A tyrosine in a loop is the feature to notice first on this site: it is broad and aromatic, with a hydroxyl that can hydrogen bond, and two histidines lie close to it in sequence. The target that carries it is a thioredoxin domain-containing protein from Bacteroidota, and the binder is an 82-residue helical miniprotein. The structures described here are computed models, and whether each change helped or hurt binding was likewise predicted by computation, never tested at the bench.

The target chain reads: MKHILLIAFIIGLGILTRAESEYTITSDGTHKILKGLISRDMLEKDAAFSWFHQNRCAYTPDAALTALVRANTTQVRFLVFTATWNEDAQYILPGFYSLMDAASVRPDQVTLIGVDQEKKTLYHLTEHMHITSIPTFIVLKNGKEIGRVQPKDKYSPWEKDLSAILETH

The starting binder reads: MPKSFIKFLKENQPEAYEVFKIAIALYLEKGGKPSESLEEKLESKNFSKDGDYSGIDEVFDELSDEELAEVESDFYEKMKDN

This is the structural model for those sequences.
């Protein structure tokens, strides 16, 4: 468990490689499944996820919610549990990113985590954080969870839930 | 310029840093103890109670690169099965 000073440079290279492999790709025969720490770019750049670009472009963020999110951008982070195989997430997640873009939330303020079909992911996070539905958007302000947006399906008013969290914090 | 993995993420991949920070906070709350010398620095912090992860930022700021690497190594050993 101890490091030697000479090894610190080699550890730096190992750290970069490890961070790039914090996700896996599988298939259930119909869907390409991203599990672990993933990125918006993975969803933008792969034809298997064409729903992401399409649904993001079709979504117009509410102006009042956009202003509310923008007023909080210096203090908020979002921890997002999603599933590339899940229809509700395929509809909701792109709209969330349209809102983030409209509100000038930087990409590095959104942590995107993919789950497998058992809703498992890296570091036992879904078990430890009690993530039981997908998608789930955890709102962090100054390092503290101030609320969760947990839509029941693609028709749920996730925008109202997010507004309520930000208005009371 | 030797750096711990934690500090590398904080500087270069803040979104990855956030998930790693939360995962380590959960590991510490479950009794993770990388060494006796670190135990005193870790015992008085609230790392994840009520979803408040701000205490782990304070710990990361107080620890040396070697101490952070020790926490990282123990975390990976205990959490690697997912």
């Amino acid at each position: 468990m101890k490091h030697i000073l000479l090894i610190a440079f080699i550890i730096g290279l190992g750290i970069l490689t490890r961070a790039e492999s914090e996700y896996t790709i599988t298939s259930d025969g119909t869907h390409k499944i991203l599990k672990g720490l993933i990125s918006r770019d993975m969803l933008e750049k792969d034809a298997a996820f064409s729903w992401f670009h399409q649904n993001r472009c079709a979504y117009t963020p509410d102006a009042a919610l956009t202003a509310l999110v923008r007023a909080n951008t210096t203090q908020v982070r979002f921890l997002v549990f999603t599933a590339t195989w899940n229809e509700d997430a395929q509809y909701i997640l792109p709209g969330f990113y349209s809102l983030m873009d409209a509100a000038s939330v930087r990409p590095d303020q959104v942590t995107l985590i993919g789950v497998d079909q058992e809703k498992k992911t890296l570091y036992h996070l879904t078990e430890h954080m009690h993530i039981t539905s997908i998608p789930t958007f955890i709102v962090l302000k100054n390092g503290k969870e101030i609320g969760r947006v947990q839509p029941k399906d693609k028709y749920s008013p996730w925008e109202k839930d997010l507004s309520a969290i930000l208005e009371t914090h | 310029m030797p750096k711990s993995f934690i500090k590398f993420l904080k500087e270069n991949q803040p979104e990855a840093y956030e998930v790693f920070k939360i995962a380590i906070a959960l590991y510490l709350e479950k009794g993770g103890k990388p060494s006796e010398s670190l135990e005193e620095k870790l015992e008085s912090k609230n790392f994840s109670k009520d979803g408040d992860y701000s205490g782990i930022d304070e710990v990361f700021d107080e620890l040396s690169d070697e101490e952070l690497a020790e926490v990282e190594s123990d975390f990976y050993e205990k959490m690697k099965d997912n």

The tyrosine is the target's Y123. In the starting model, the binder's F20, A23, F75, Y76 and M79 all lay against it. Around this patch, the binder's I22 met the target's M129, its V19 met L37 and I113, and its Y53 sat on L140. Charge mattered at the edges, where the binder's E18 formed a salt bridge with the target's R77 and its D52 lay against K144. Each mutant below is compared with the running best at that point.

The first mutant combined the substitutions K30Q and Y53A. It is predicted to be strongly damaging, so the starting design remained the running best. Before the change, the binder's K30, on helix 2, lay against the target's H128, while Y53, at the start of helix 4, covered L140 and paired backbone to backbone with G143. The model did not settle on a reliable placement for either new residue. Alanine is much smaller than tyrosine and has no ring to cover L140, which may be part of the cause, but the two substitutions cannot be separated.

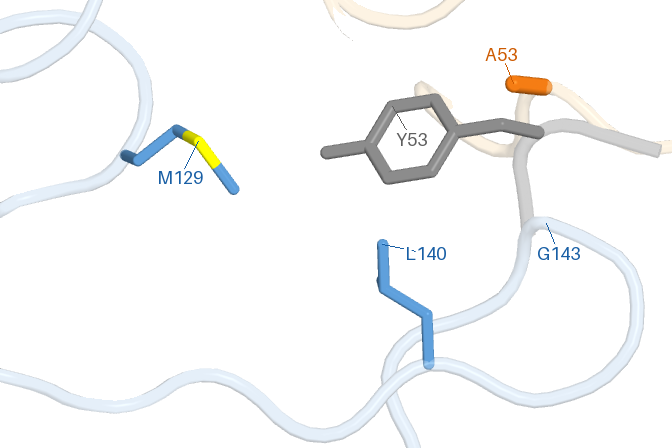
Y53A in close-up, with the old side chain in gray, the new one in orange and the target's M129, L140 and G143 in blue. Dashes in these pictures mark polar contacts in a single prediction; the text goes by what most predictions agree on, which may be fewer bonds.

Next came P2E with L9I, both near the binder's N-terminus. This pair is predicted to be tolerated, with no real change in either direction, and it was not carried forward. Neither P2 nor L9 had a lasting contact with the target. E2 came only marginally near the target's I11, and I9 touched nothing. The likely inference is that these positions sit too far from the main contacts to matter much.

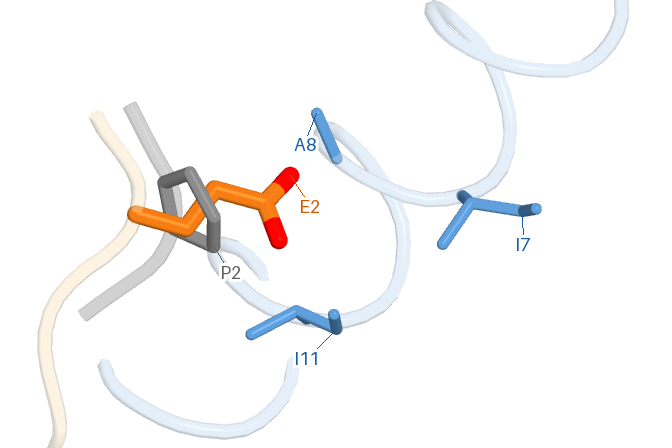
P2E in close-up, with the target's I7, A8 and I11.

The next mutant carried I22Y and D50E. The predicted effect is strongly negative, and the running best stood. I22, in the middle of helix 2, had rested on the target's M129, and D50, in a loop, had only brushed K144. Neither replacement was placed reliably. Tyrosine is larger and more polar than isoleucine, so a poor fit beside M129 is a reasonable inference, though D50E may have contributed.

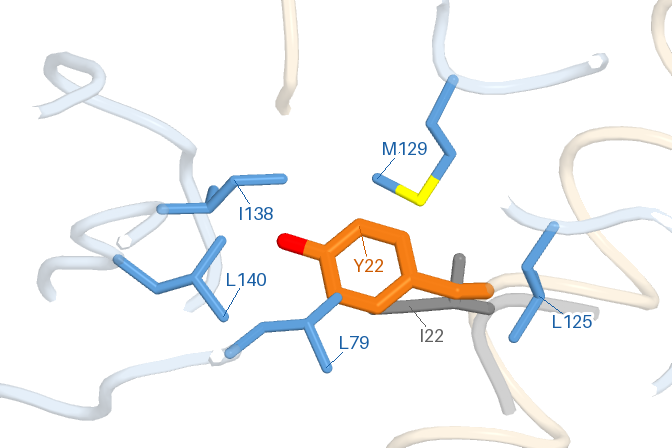
I22Y in close-up, with the target's L79, L125, M129, I138 and L140.

M79N was then tried alone, on helix 5. This mutant comes out ahead in the prediction and became the running best. M79 had lain against the target's Y123, whereas N79 made only light contact with Y123, H124 and H128. Elsewhere, the binder's L26 moved from H128 to M129. The contacts do not readily explain the gain, since the new side chain touches the target less firmly than the old one.

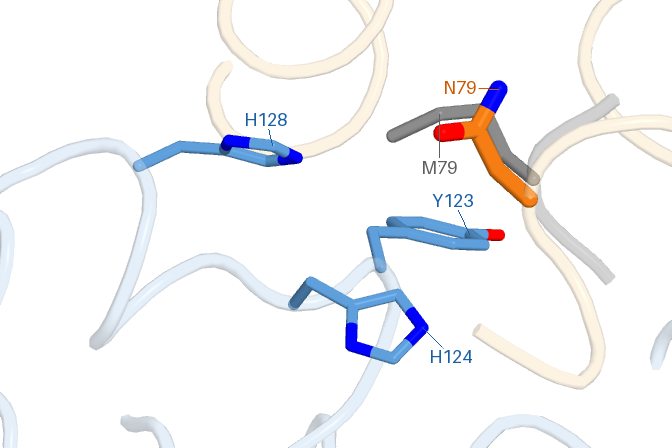
M79N in close-up, with the target's Y123, H124 and H128.

On that background, a mutant combined F20L, N79L and N82Q. It is a better predicted binder, and all three substitutions were carried forward. L20 kept its predecessor's place against Y123, L79 lay more firmly on the same tyrosine, and Q82 stayed against H124 as N82 had. The whole pose shifted, and the binder's Y76 gained a hydrogen bond to Y123. Nonpolar leucine suits an aromatic surface, which may help at position 79, but the credit cannot be divided among the three.

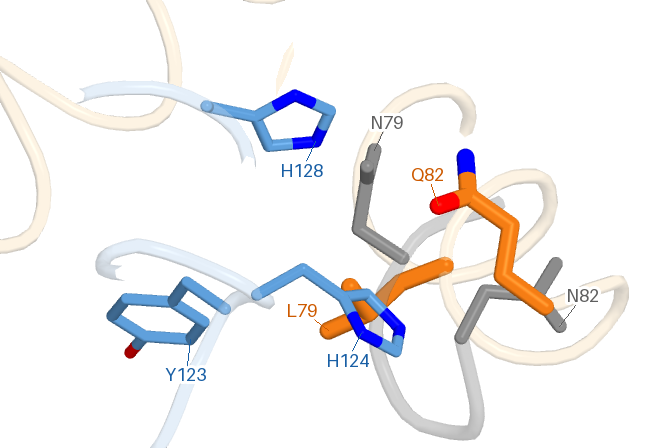
N82Q and N79L in close-up, with the target's Y123, H124 and H128.

L20I followed as a single substitution on helix 2. It is predicted to be damaging, so L20 was retained. I20 still lay against Y123, but L26 lost its contact with M129 and Y76 lost its hydrogen bond to Y123. Leucine and isoleucine match in size and polarity, so the difference presumably lies in the shape of the side chain.

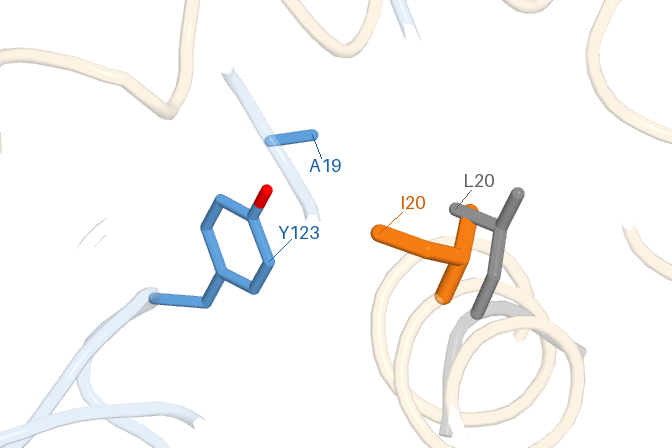
L20I in close-up, with the target's A19 and Y123.

Y76K, on helix 5, was also tested alone. The substitution is predicted to be tolerated, roughly level with the running best, which was left unchanged. Y76 had lain against the target's R18 and hydrogen bonded to Y123; K76 held no lasting contact, and the binder's V19 also let go of I113. Why so much lost contact cost so little is not clear from the model.

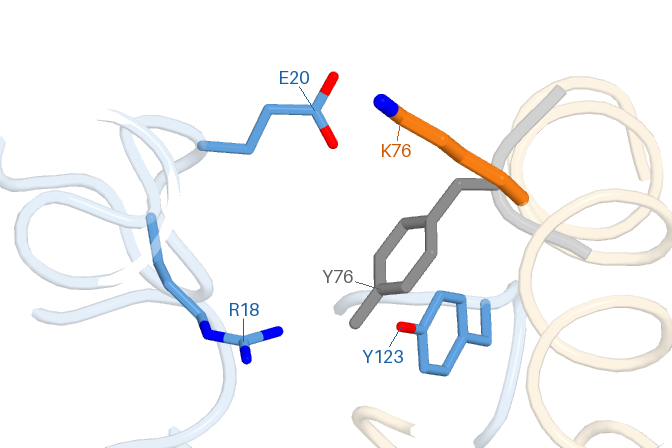
Y76K in close-up, with the target's R18, E20 and Y123.

The next mutant paired E72K with L79M, both on helix 5. It comes out behind in the prediction, and neither substitution was kept. E72 had been loosely near the target's R18, while K72 was loosely near I15. M79 still lay on Y123, but the pose shifted: V19 lost I113 and L20 lost Y123, even as E18 gained a contact with L140. Swapping an acid for a base near R18 could be unfavorable, but L79M may be equally responsible.

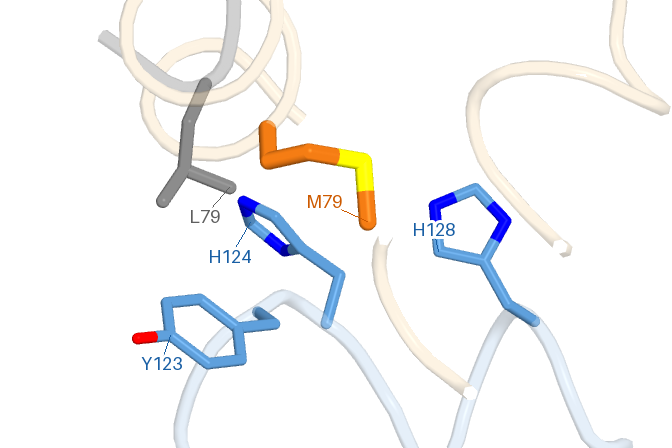
L79M in close-up, with the target's Y123, H124 and H128.

E15N and Y53F were introduced together. The predicted effect is positive, and the pair joined the running best. E15, at the beginning of helix 2, had sat against the target's D108. The side chain of N15 hydrogen bonded to the backbone of P107 and V110, and the residue also hydrogen bonded to T111 while still touching D108. F53 kept the contact with L140 and the backbone pairing with G143, and it added M129. Removing a negative charge beside D108 is a plausible source of the gain, although Y53F was never separated from it.

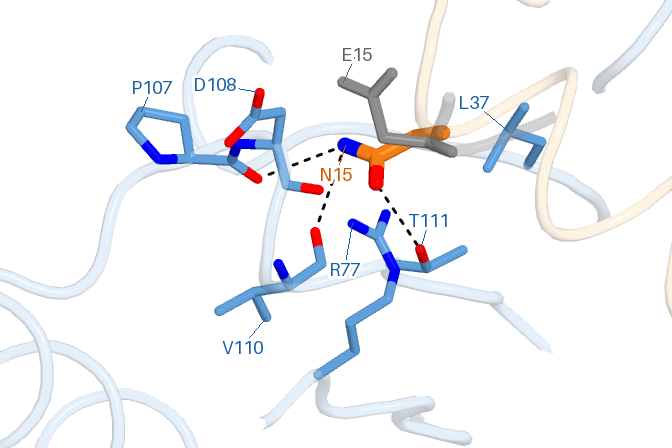
E15N in close-up, with the target's L37, R77, P107, D108, V110 and T111.

N12E was a single substitution at the end of helix 1. This mutant is a poorer predicted binder, and N12 stayed. Neither side chain had a lasting contact with the target. The losses appeared elsewhere: L20 and F75 came away from Y123, and I22 from M129, while L26 gained H128 and the backbone of Q82 gained a hydrogen bond to H124. The model shows those shifts but not how the added negative charge would cause them.

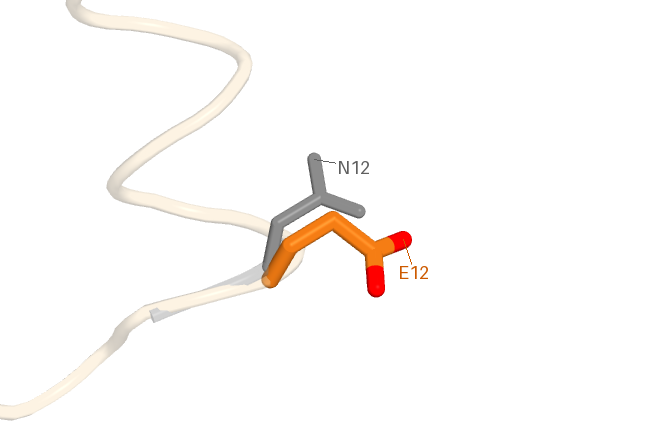
N12E in close-up, where no target residue is close enough to be drawn.

F47A, in a loop, was tried by itself. It is predicted to be strongly damaging, and the running best held. Residue 47 did not touch the target before or after, so the interface offers no explanation. A large aromatic residue was replaced by a small one, and the inference is that F47 supports the binder's own fold.

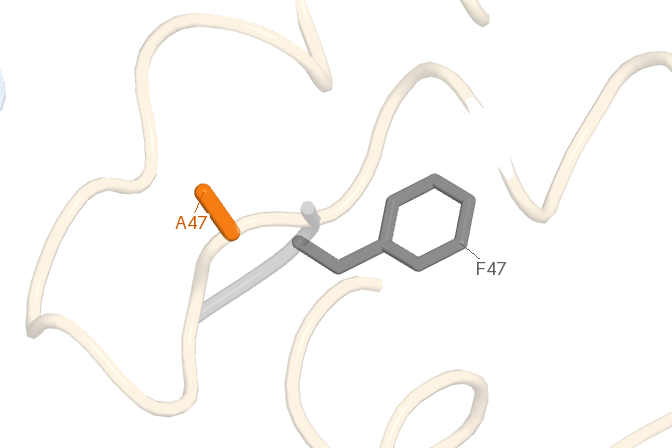
F47A in close-up, with the old binder laid onto the new pose and no target residue close enough to be drawn.

L79N then revisited helix 5 alone. The substitution is predicted to be damaging, and L79 was kept. N79 lay against both Y123 and H124, and Q82 reached L122, but Y76 lost its hydrogen bond to Y123. Leucine's nonpolar character may suit Y123 better than asparagine's polarity. That cannot be the whole rule, because asparagine had earlier come out ahead of methionine, which is also nonpolar.

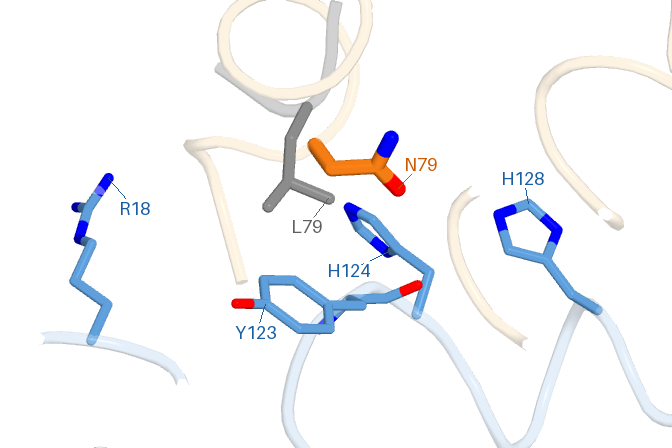
L79N in close-up, with the target's R18, Y123, H124 and H128.

The next mutant joined Q13D, A16R and L79N. It comes out behind in the prediction, and none of the three was adopted. D13, like Q13, had no lasting contact. A16 had only grazed the target's L37; R16 lay against L37, formed a salt bridge with E22 and hydrogen bonded to the backbone of R18. It also placed its positive charge near that of R18, a possible penalty. V19 moved from I113 to L37, and Y76 lost both R18 and its hydrogen bond to Y123. L79N had already been unfavorable alone, so the other two cannot be judged.

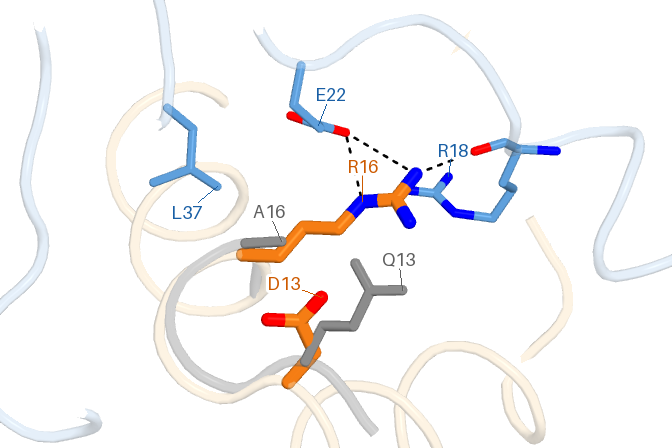
A16R and Q13D in close-up, with the target's R18, E22 and L37.

K30N was combined with F47A. The pair is predicted to be heavily damaging, and the running best was unchanged. K30 had by then been hydrogen bonding to the target's H128 as well as lying against it, but neither N30 nor A47 was placed reliably. As F47A had been just as harmful in kind by itself, this result says little about K30N.

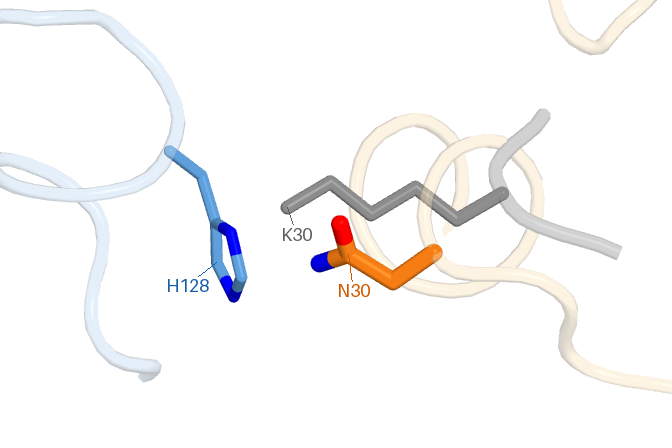
K30N in close-up, with the mutant laid onto the earlier design's pose and the target's H128 shown.

A23G was a single substitution on helix 2. Its predicted effect is strongly negative, so A23 remained. A23 had nestled against Y123, while G23 only grazed Y123 and L125. K30 lost its hydrogen bond to H128 and F53 lost L140, though Q82 gained a hydrogen bond to H124. The inference is that even alanine's small side chain fills useful space here.

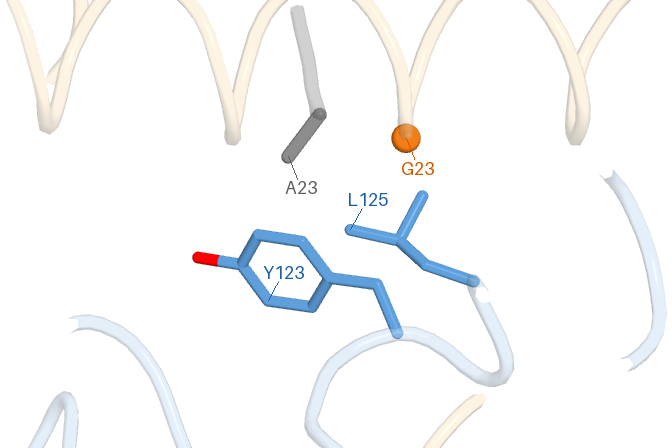
A23G in close-up, with the target's Y123 and L125.

A16R returned, this time with L42A. The mutant is a far poorer predicted binder, and it was set aside. R16 lay against the target's A19 and L37, without a salt bridge. V19 exchanged I113 for L37, L26 exchanged M129 for H128, and F53 lost L140. L42, on helix 3, never held a target contact, so any harm from L42A would probably come from within the binder.

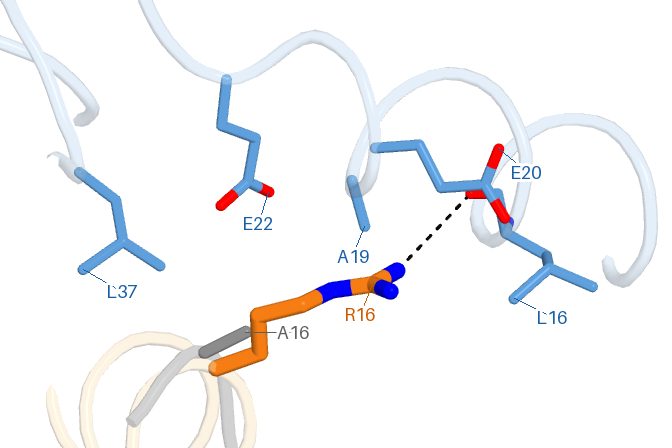
A16R in close-up, with the target's L16, A19, E20, E22 and L37.

A16R was next paired with D50P. The prediction is again strongly negative, leaving the running best in place. R16 regained the salt bridge with E22 and lay against L37, but N15 lost its hydrogen bond to the backbone of P107, and V19 lost I113. D50 had been loosely near K144 and E145, whereas P50 had no lasting contact. Losing a negative charge near K144 might matter, but the pair was not separated.

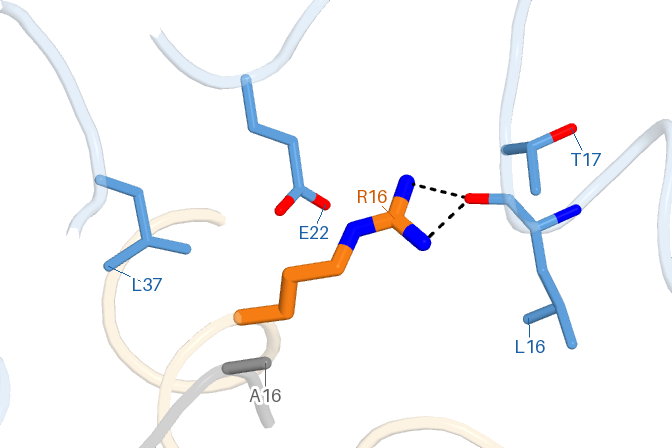
A16R in close-up, with the target's L16, T17, E22 and L37.

A16R was also combined with A23G. This mutant is predicted to be severely damaging, and the running best was not replaced. R16 bridged to E22 and hydrogen bonded to the backbone of R18, yet I22 and L26 both lost M129, K30 lost its hydrogen bond to H128, and G23 only skimmed Y123. A23G alone had already been strongly unfavorable, which may account for much of the result.

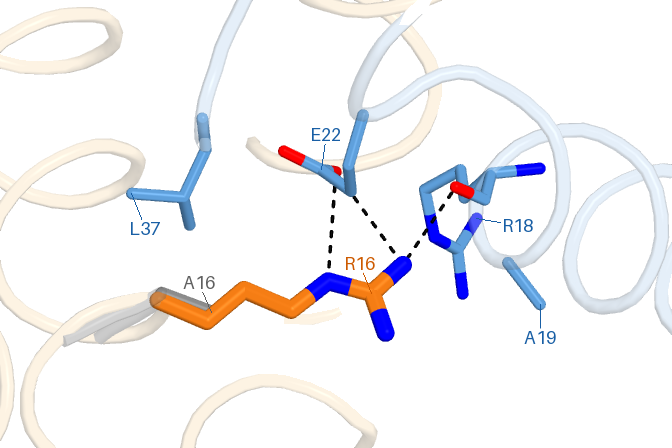
A16R in close-up, with the target's R18, A19, E22 and L37.

The overall best was therefore the mutant that added E15N and Y53F to F20L, M79L and N82Q. It is predicted to be a far better binder than the starting design.

The final binder reads: MPKSFIKFLKENQPNAYEVLKIAIALYLEKGGKPSESLEEKLESKNFSKDGDFSGIDEVFDELSDEELAEVESDFYEKLKDQ

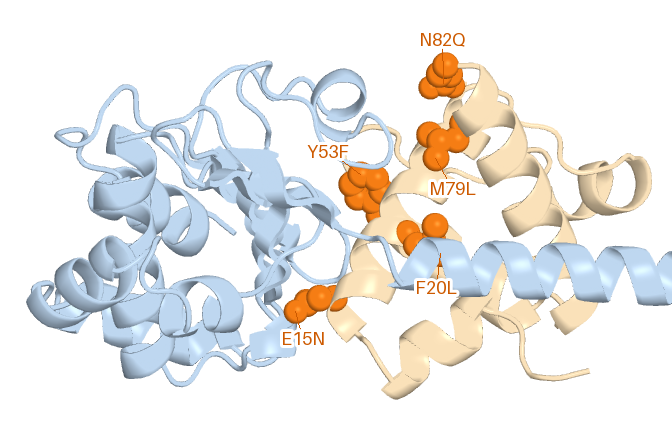
The whole final complex, with the target in pale blue, the binder in pale orange and the side chains that differ from the start as orange spheres.

Taken together, the predictions favor a binder that surrounds Y123 with snug, mostly nonpolar side chains. Leucine is favored over isoleucine at position 20, and alanine over glycine at 23. At 79, leucine is favored over asparagine, and asparagine over methionine. Y76 can hydrogen bond to Y123, but lysine was tolerated there. Beside M129 and L140, the predictions favor an aromatic residue at 53, and isoleucine at 22 looks safer than tyrosine; both of those readings come from combined substitutions. Near D108, a neutral residue that can hydrogen bond, such as N15, looks preferable to an acid, though it arrived with Y53F. The salt bridge from E18 to R77 and the contact of K30 with H128 persist in the final model; E18 was never varied, and K30 was changed only in company. What to avoid is clearest at F47, where alanine was strongly unfavorable without any target contact being involved, and at N12, where glutamate was unfavorable. Arginine at 16 appeared only in unfavorable combinations, even when it formed a salt bridge with E22, so a small residue there is the cautious choice.